# Side-chain changes in a minibinder for a Bacillus WYL domain protein

The starting design was a 69-residue minibinder, modelled with its third strand lying along a strand of its target, a WYL domain-containing protein from Bacillus. Nothing here was measured in a lab: structures and binding effects alike are computed predictions.

Target sequence: MSYTAKEAKRNGSTGGSSHPICRNKSKKESPFLGELFSAIFNKKVIKISYCRYGNTQRVIQHLRLLITDGNWYCFSWDLDKNEFRNFRCDYIQSVKYKDKESIPFTEETISSLFRKQFNTQRPFSFKVKLSDKGVEQFYKRIYDNISLQEEEQQNKYIIGTFGEKEIDFLVQYFLSFGKEIKIISPEMLRSKYKEYLKDILADCYKIESRSHTK

Starting binder: LTFGQPFRPFIRRFRFKGKEKEVMALRFEDGGVIIYASGALLKAMLEDGSMEEVLKHFEELVERLYRER

Here is the predicted structure of the unmutated complex.
């Protein structure tokens, strides 16, 4: 469902007047990467014309280039709004240098603020019993906050930490194990997992649930 | 960018034009990867290679990291 909504937005076809062609660009070409690189080195303030859901002008200080799965982003300080933003580089329509004093962010400040936009706090611990059959599946997807704990040769557990915003993803991760896992703690995780199972089961019994308001 | 899932920062070391460099990256639970490059790193790489070579290097690095998940 969510990827379908994203695909519709990326295609920009729902209103020809509000969705410029660069939003749906499948190629990884961005004509202003050279200017963006130069703005970072020279610590220059720039004005960009940016078009994702409509044209906007932004005066920004470009702090980092981000590279992910086919897309380049500018992690920037927006001087007009006093906030950090990520701008997708292929949506940038123009770049102009401004004779304006940049903010002297330290590298530590930039790194801290960049990571802050992604939830990194994991105050909750979890423990999930894992079958011998499930061990192979676990080793295919290992994360630094998750590990395998082996007790007394016969009992294996997935242990780790998580934050509140990660609970839905973590539940789906454990759903992918099917019956090879049993959630031991915490109760918050067990309860959310049971909710998902109840919803899945209830949906299996609904023949026309899509025709009703849900 | 939608990142309502766990991630881990890590440092990726690489060679560019015979010199060792490093860059910060994030690995996400769905297998996604973000490399984020500072101006200092980009400037150092451009002392040794062209803009096109630097861009291609990072695109290949992201693909490699994605496959390594």
């Amino acid at each position: 469902m969510s990827y379908t909504a994203k695909e519709a937005k990326r295609n920009g076809s729902t209103g020809g007047s509000s969705h410029p062609i660069c939003r749906n660009k499948s190629k990884k070409e961005s004509p202003f990467l050279g200017e963006l690189f130069s703005a970072i080195f020279n610590k220059k303030v720039i004005k960009i014309s940016y078009c994702r859901y409509g044209n906007t002008q932004r005066v920004i200080q470009h702090l980092r280039l981000l590279i992910t799965d086919g897309n380049w982003y500018c992690f920037s300080w927006d001087l007009d709004k006093n906030e950090f933003r990520n701008f997708r580089c292929d949506y940038i329509q123009s770049v102009k240098y401004k004779d304006k004093e940049s903010i002297p962010f330290t590298e530590e400040t930039i790194s801290s603020l960049f990571r802050k936009q992604f939830n990194t706090q994991r105050p909750f611990s979890f423990k999930v019993k894992l079958s011998d059959k499930g061990v192979e599946q676990f080793y295919k997807r290992i994360y630094d906050n998750i590990s395998l704990q082996e007790e007394e040769q016969q009992n294996k557990y997935i242990i780790g930490t998580f934050g509140e915003k990660e609970i839905d993803f973590l539940v789906q991760y454990f759903l992918s194990f099917g019956k090879e896992i049993k959630i031991i703690s915490p109760e918050m995780l067990r309860s959310k997992y049971k909710e998902y199972l109840k919803d899945i089961l209830a949906d299996c019994y609904k023949i026309e649930s899509r025709s009703h308001t849900k | 960018l939608t990142f309502g899932q766990p991630f881990r920062p890590f440092i990726r070391r690489f060679r560019f034009k015979g010199k060792e460099k490093e860059v910060m990256a994030l690995r996400f639970e769905d297998g996604g990867v973000i490399i984020y490059a500072s101006g200092a790193l980009l400037k150092a790489m451009l002392e040794d290679g062209s803009m096109e070579e630097v861009l291609k290097h990072f695109e290949e690095l992201v693909e490699r990291l994605y496959r390594e998940r």

Backbone hydrogen bonds joined binder V33, I35 and A37 to target T68, I67 and L65, respectively. The binder's helices covered a hydrophobic patch that included target L33, F37, F41 and W72, while binder F7, L26, F28, I34 and Y36 gathered around target F114 and F118.

Each mutant was compared with its parent, the best design up to that point.

## L1M

The call for L1M was that predicted binding went down. The binder's N-terminal leucine had rested against target Y73 and N86. With methionine, the binder could not be placed reliably, so it was unclear what became of those contacts.

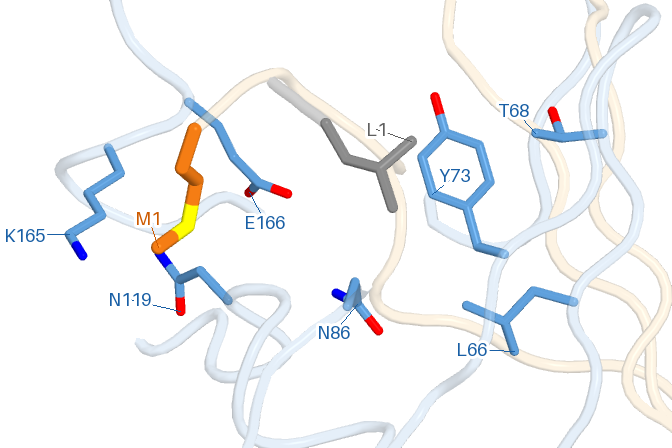
L1M overlaid on the parent's pose, with the old side chain gray, the new one orange and target residues, including Y73 and N86, blue. Here and below, any dashes link polar atoms that lie close in one sampled model; the description keeps to bonds found in a majority of the models.

## D30M

The D30M mutant looked like a far worse binder than the parent in the model. Binder D30 sat in a loop with no consistent target contact, and the mutant had no dependable pose. Contacts did not explain the loss, though aspartate may have helped shape the loop.

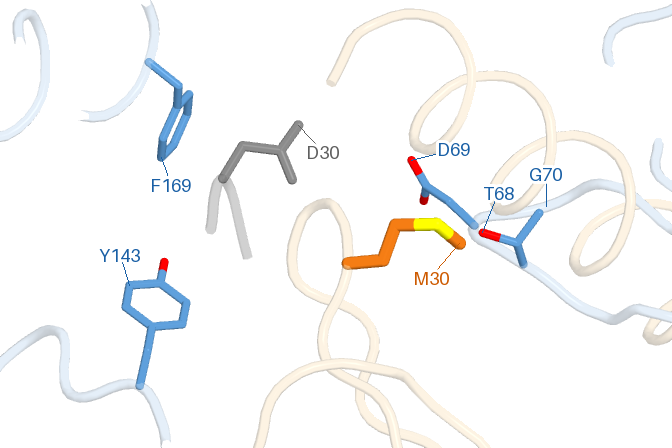
D30M overlaid on the parent's pose, near target T68, D69 and Y143.

## A37I

The binder bearing A37I was predicted to outperform the parent. Isoleucine kept this third-strand position's backbone bond to target L65 and added packing against target L65 and W72. Nearby, target I67 traded a contact with binder F58 for one with E59. Branched side chains suit strands, and this one probably filled hydrophobic space beyond alanine's reach. A37I was carried forward.

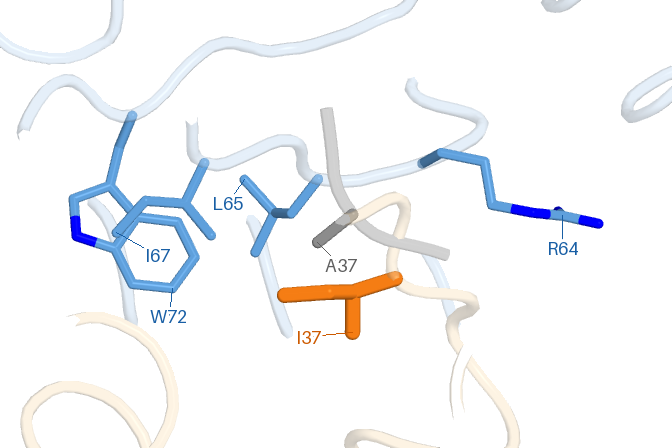
A37I beside target L65, I67 and W72.

## G39M

When introduced into the parent, G39M severely impaired predicted binding. The glycine, in the binder's first helix, had only grazed target I40 and F41. Methionine packed against both, but the binder shifted and its S38 lost contact with target R64. There was probably too little room for a long side chain.

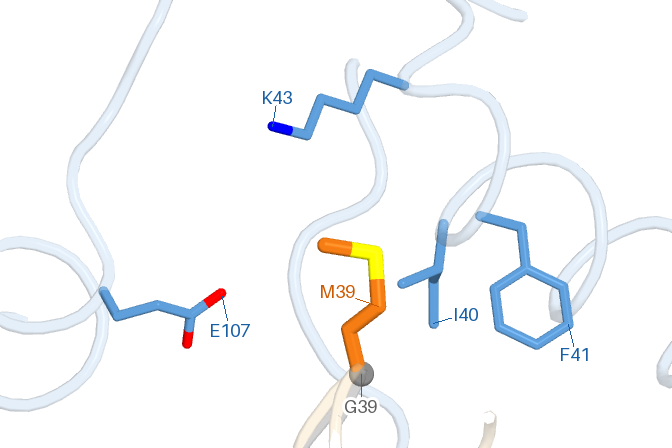
G39M with target I40 and F41, the parent overlaid on the mutant's pose.

## I34L

For I34L, computed binding came out flat. The third-strand isoleucine had touched target T68 and F118, whereas leucine touched target L66, T68 and F114. One set of nonpolar contacts apparently substituted for another, and the parent kept I34.

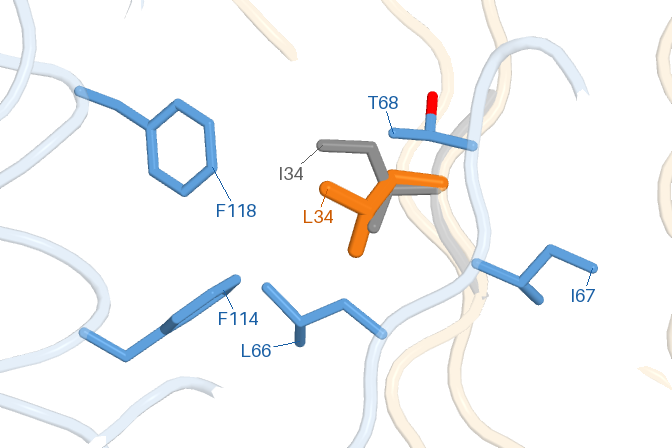
I34L among target L66, T68, F114 and F118.

## L1F

The L1F mutant looked like a weaker binder than the parent in the prediction. In this parent, L1 only brushed target T68. Phenylalanine reached target F118 as the pose moved, and binder Y36 gained a hydrogen bond to target S111. These added contacts did not explain the decline.

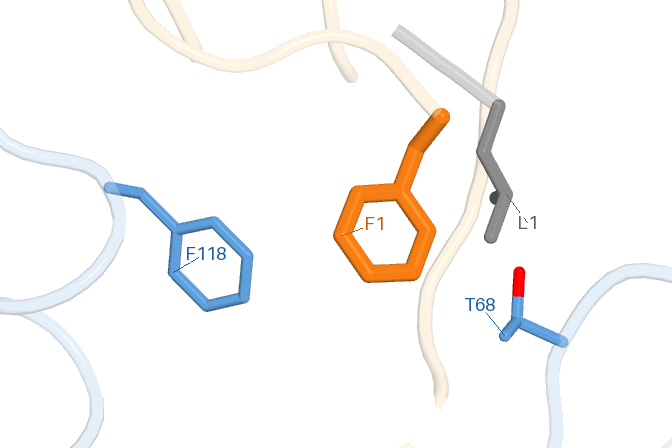
L1F with target T68 and F118.

## E59P

The binder bearing E59P fell far short of the parent in modelled binding. E59, in the binder's second helix, had leaned on target I67 and W72 and hydrogen-bonded to the latter. The mutant found no convincing placement. Proline cannot make that side-chain bond and probably distorted the helix too.

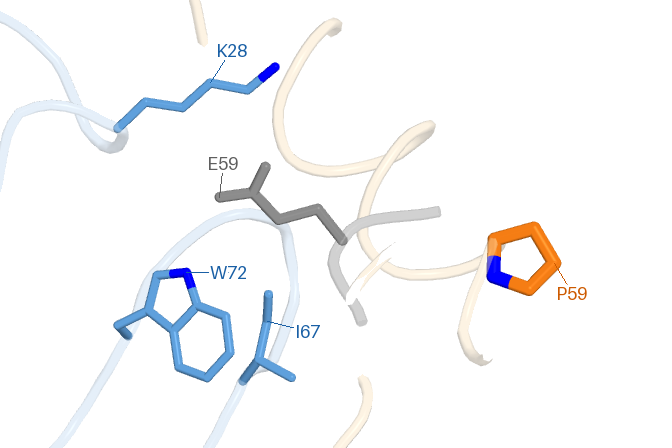
E59P overlaid on the parent's pose, beside target I67 and W72.

## L55Y

Introducing L55Y had essentially no effect on predicted binding. The second-helix leucine had contacted target L33, F37 and W72. Tyrosine, in a shifted pose, kept L33 and W72 but lost F37. Its broad ring may have made up the difference, and the parent stayed as it was.

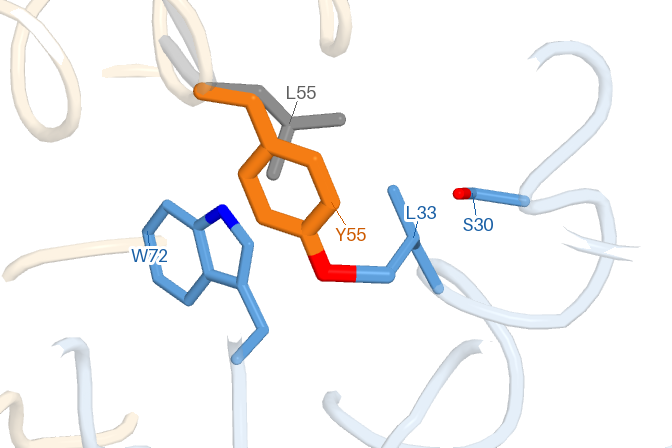
L55Y near target S30, L33 and W72.

## M24E

The call for M24E was that predicted binding went up. Methionine, on the binder's second strand, had made no lasting target contact. Glutamate formed a salt bridge with target R64, and the backbone of binder G4 gained a hydrogen bond to target E166. A negative charge likely suited this arginine-bearing surface. M24E joined A37I in the parent.

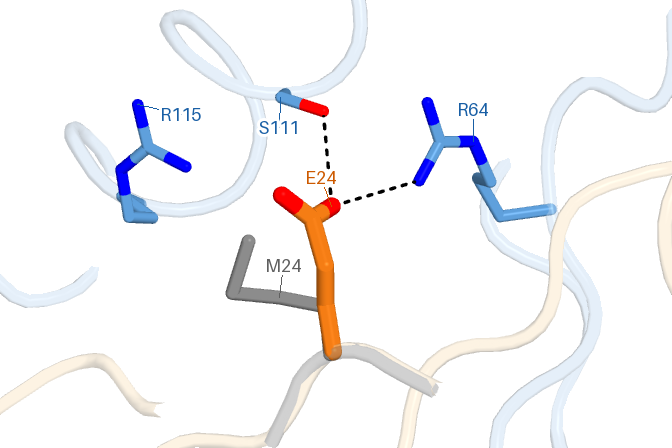
M24E with target R64, S111 and R115.

## D30A

As modelled, the D30A mutant looked like a much poorer binder than the parent. The loop aspartate had merely skimmed the target's N-terminal residues, yet alanine left the binder without a reliable pose. Since both small and large nonpolar replacements fared badly, aspartate may have stabilized the binder's own turn.

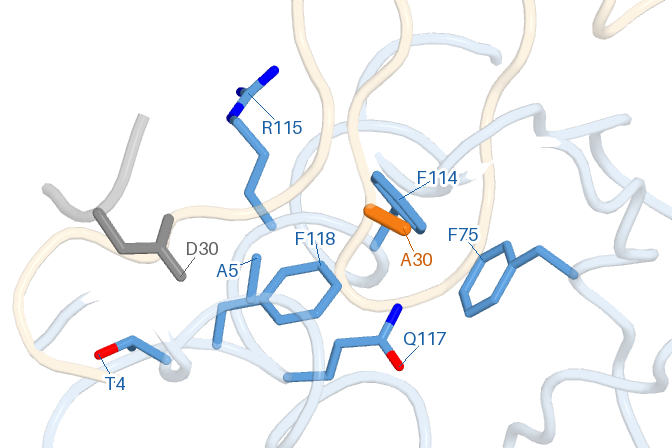
D30A overlaid on the parent's pose, with target T4, A5 and F118.

## F28A

The binder bearing F28A underperformed the parent in computed binding. The second-strand ring had lain against target A5 and F118, and alanine held neither. The binder moved, and although its E24 gained a salt bridge to target R115, its F7 and L26 lost that arginine and its G4 lost the bond to target E166. The ring probably helped seat the sheet.

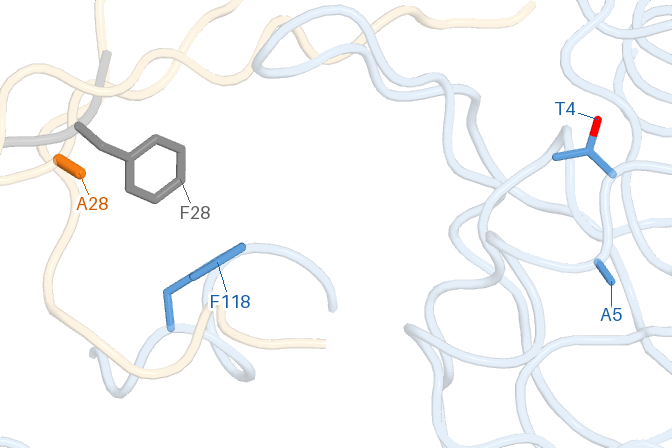
F28A near target T4, A5 and F118.

## F3M

When placed in the binder's N-terminal loop, F3M impaired predicted binding. In this parent, F3 nestled among target Y143, N145, E166, F169 and L170. Methionine made no persistent contact, and binder G4 lost its bond to target E166. A flexible hydrophobic chain seemed a poor substitute for the ring.

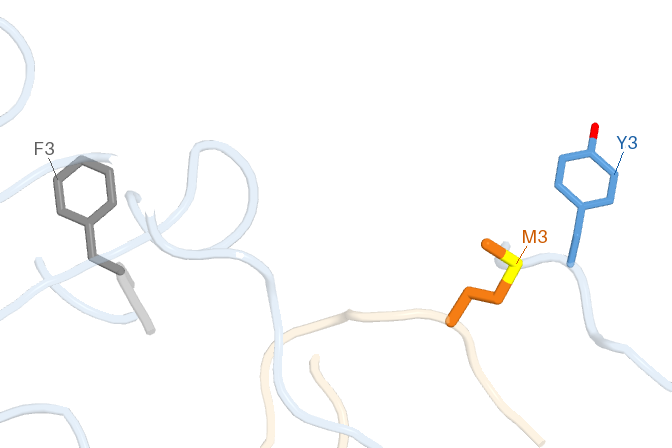
F3M with target Y3, the parent overlaid on the mutant's pose.

## F3Q

For F3Q, predicted binding was down. Glutamine kept none of the ring's contacts, and the pose changed. Binder G4 again lost its bond to target E166, while binder E24 gained a salt bridge to target R115. Together with F3M, this suggested that the site preferred an aromatic ring to a flexible chain, polar or not.

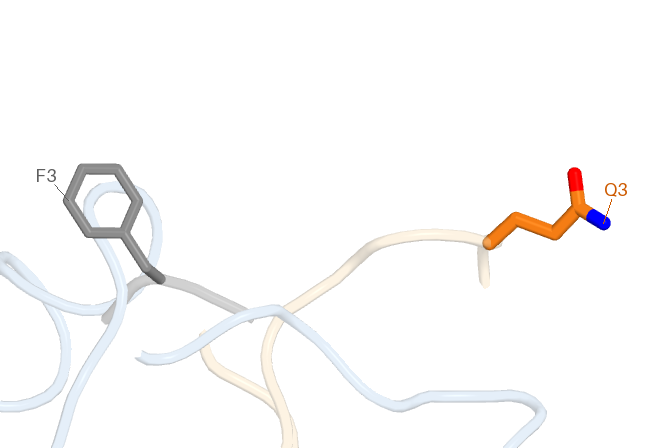
F3Q, with no target residue close enough to draw.

## I37Q

The I37Q mutant looked like a worse binder than the parent in the model. Glutamine preserved the backbone bond to target L65 and the contact with target W72, but stopped packing against L65. The binder shifted, its Y36 losing a hydrogen bond to target R115 and its S38 leaving target R64. Alanine had also lacked the L65 packing, which pointed to that as isoleucine's advantage.

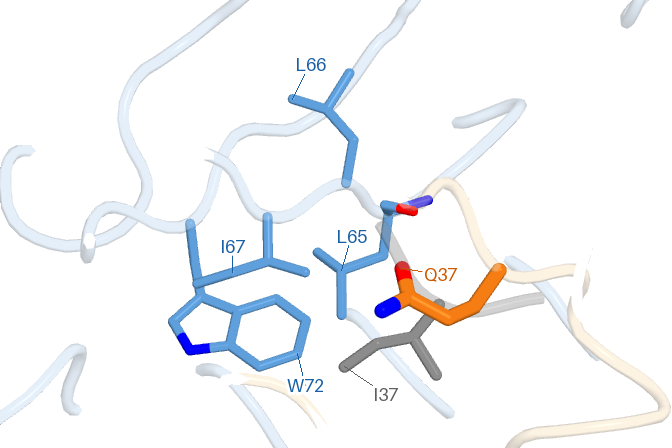
I37Q beside target L65, I67 and W72.

## L26K

The binder bearing L26K was predicted to trail the parent by a wide margin. The second-strand leucine had pressed against target F114, R115 and F118, while lysine found no stable partner. In the altered pose, binder P6 met target Y143, but binder F3 lost target Y143, N145 and F169. A positive charge was probably unwelcome beside an arginine on this hydrophobic surface.

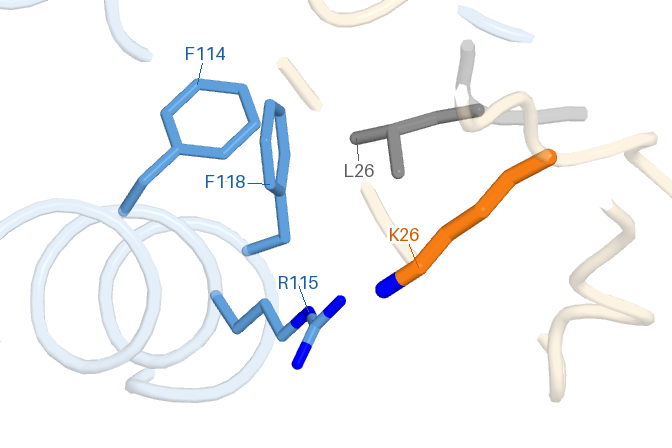
L26K with target F114, R115 and F118.

## Y36A

When introduced into the parent, Y36A improved predicted binding. The third-strand tyrosine had touched target F114 and hydrogen-bonded to target R115. Alanine kept the F114 contact, and binder E24 gained a salt bridge with R115. Removing the ring may have freed the arginine to pair with the glutamate. The change was kept.

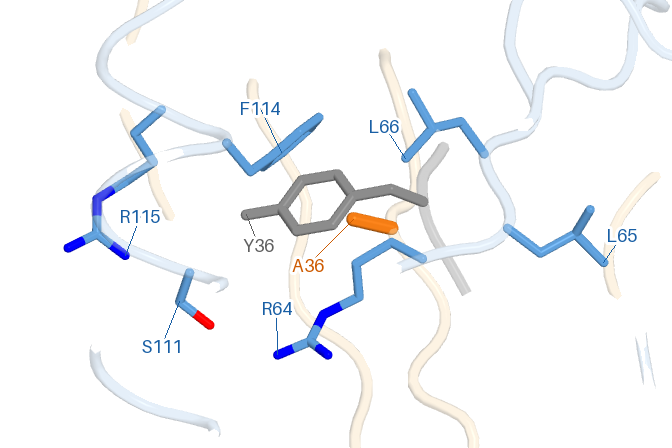
Y36A with target S111, F114 and R115.

## M24E+Y36A+A37I

The best design of the series combined M24E+Y36A+A37I. It had a confidently modelled interface and was predicted to bind far better than the start.

Final binder: LTFGQPFRPFIRRFRFKGKEKEVEALRFEDGGVIIAISGALLKAMLEDGSMEEVLKHFEELVERLYRER

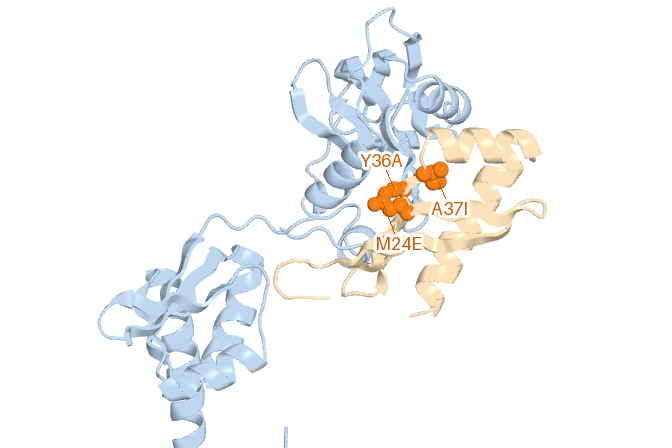
The final complex, with the target pale blue, the binder pale orange and the side chains of M24E+Y36A+A37I as orange spheres.

## What this target wants from a binder

The predictions favored strand pairing, with binder positions 35 and 37 bonded to target I67 and L65, and a branched hydrophobic side chain at 37 reaching target L65 and W72. On the helical side, binder L42, L46, M51 and L55 surrounded target F37, while binder E59 hydrogen-bonded to target W72. Tyrosine at 55 and leucine at 34 were tolerated without gain.

Facing target F114, R115 and F118, the favored binder had leucine at 26, an aromatic ring at 28, a negative charge at 24 and a small side chain at 36. Its loops did best with phenylalanine at 3, against target F169 and L170, and with L1 and D30, whose value the contacts did not explain.

The predictions argued most strongly against bulk at binder position 39, proline at 59, lysine at 26 and nonpolar replacements at 30.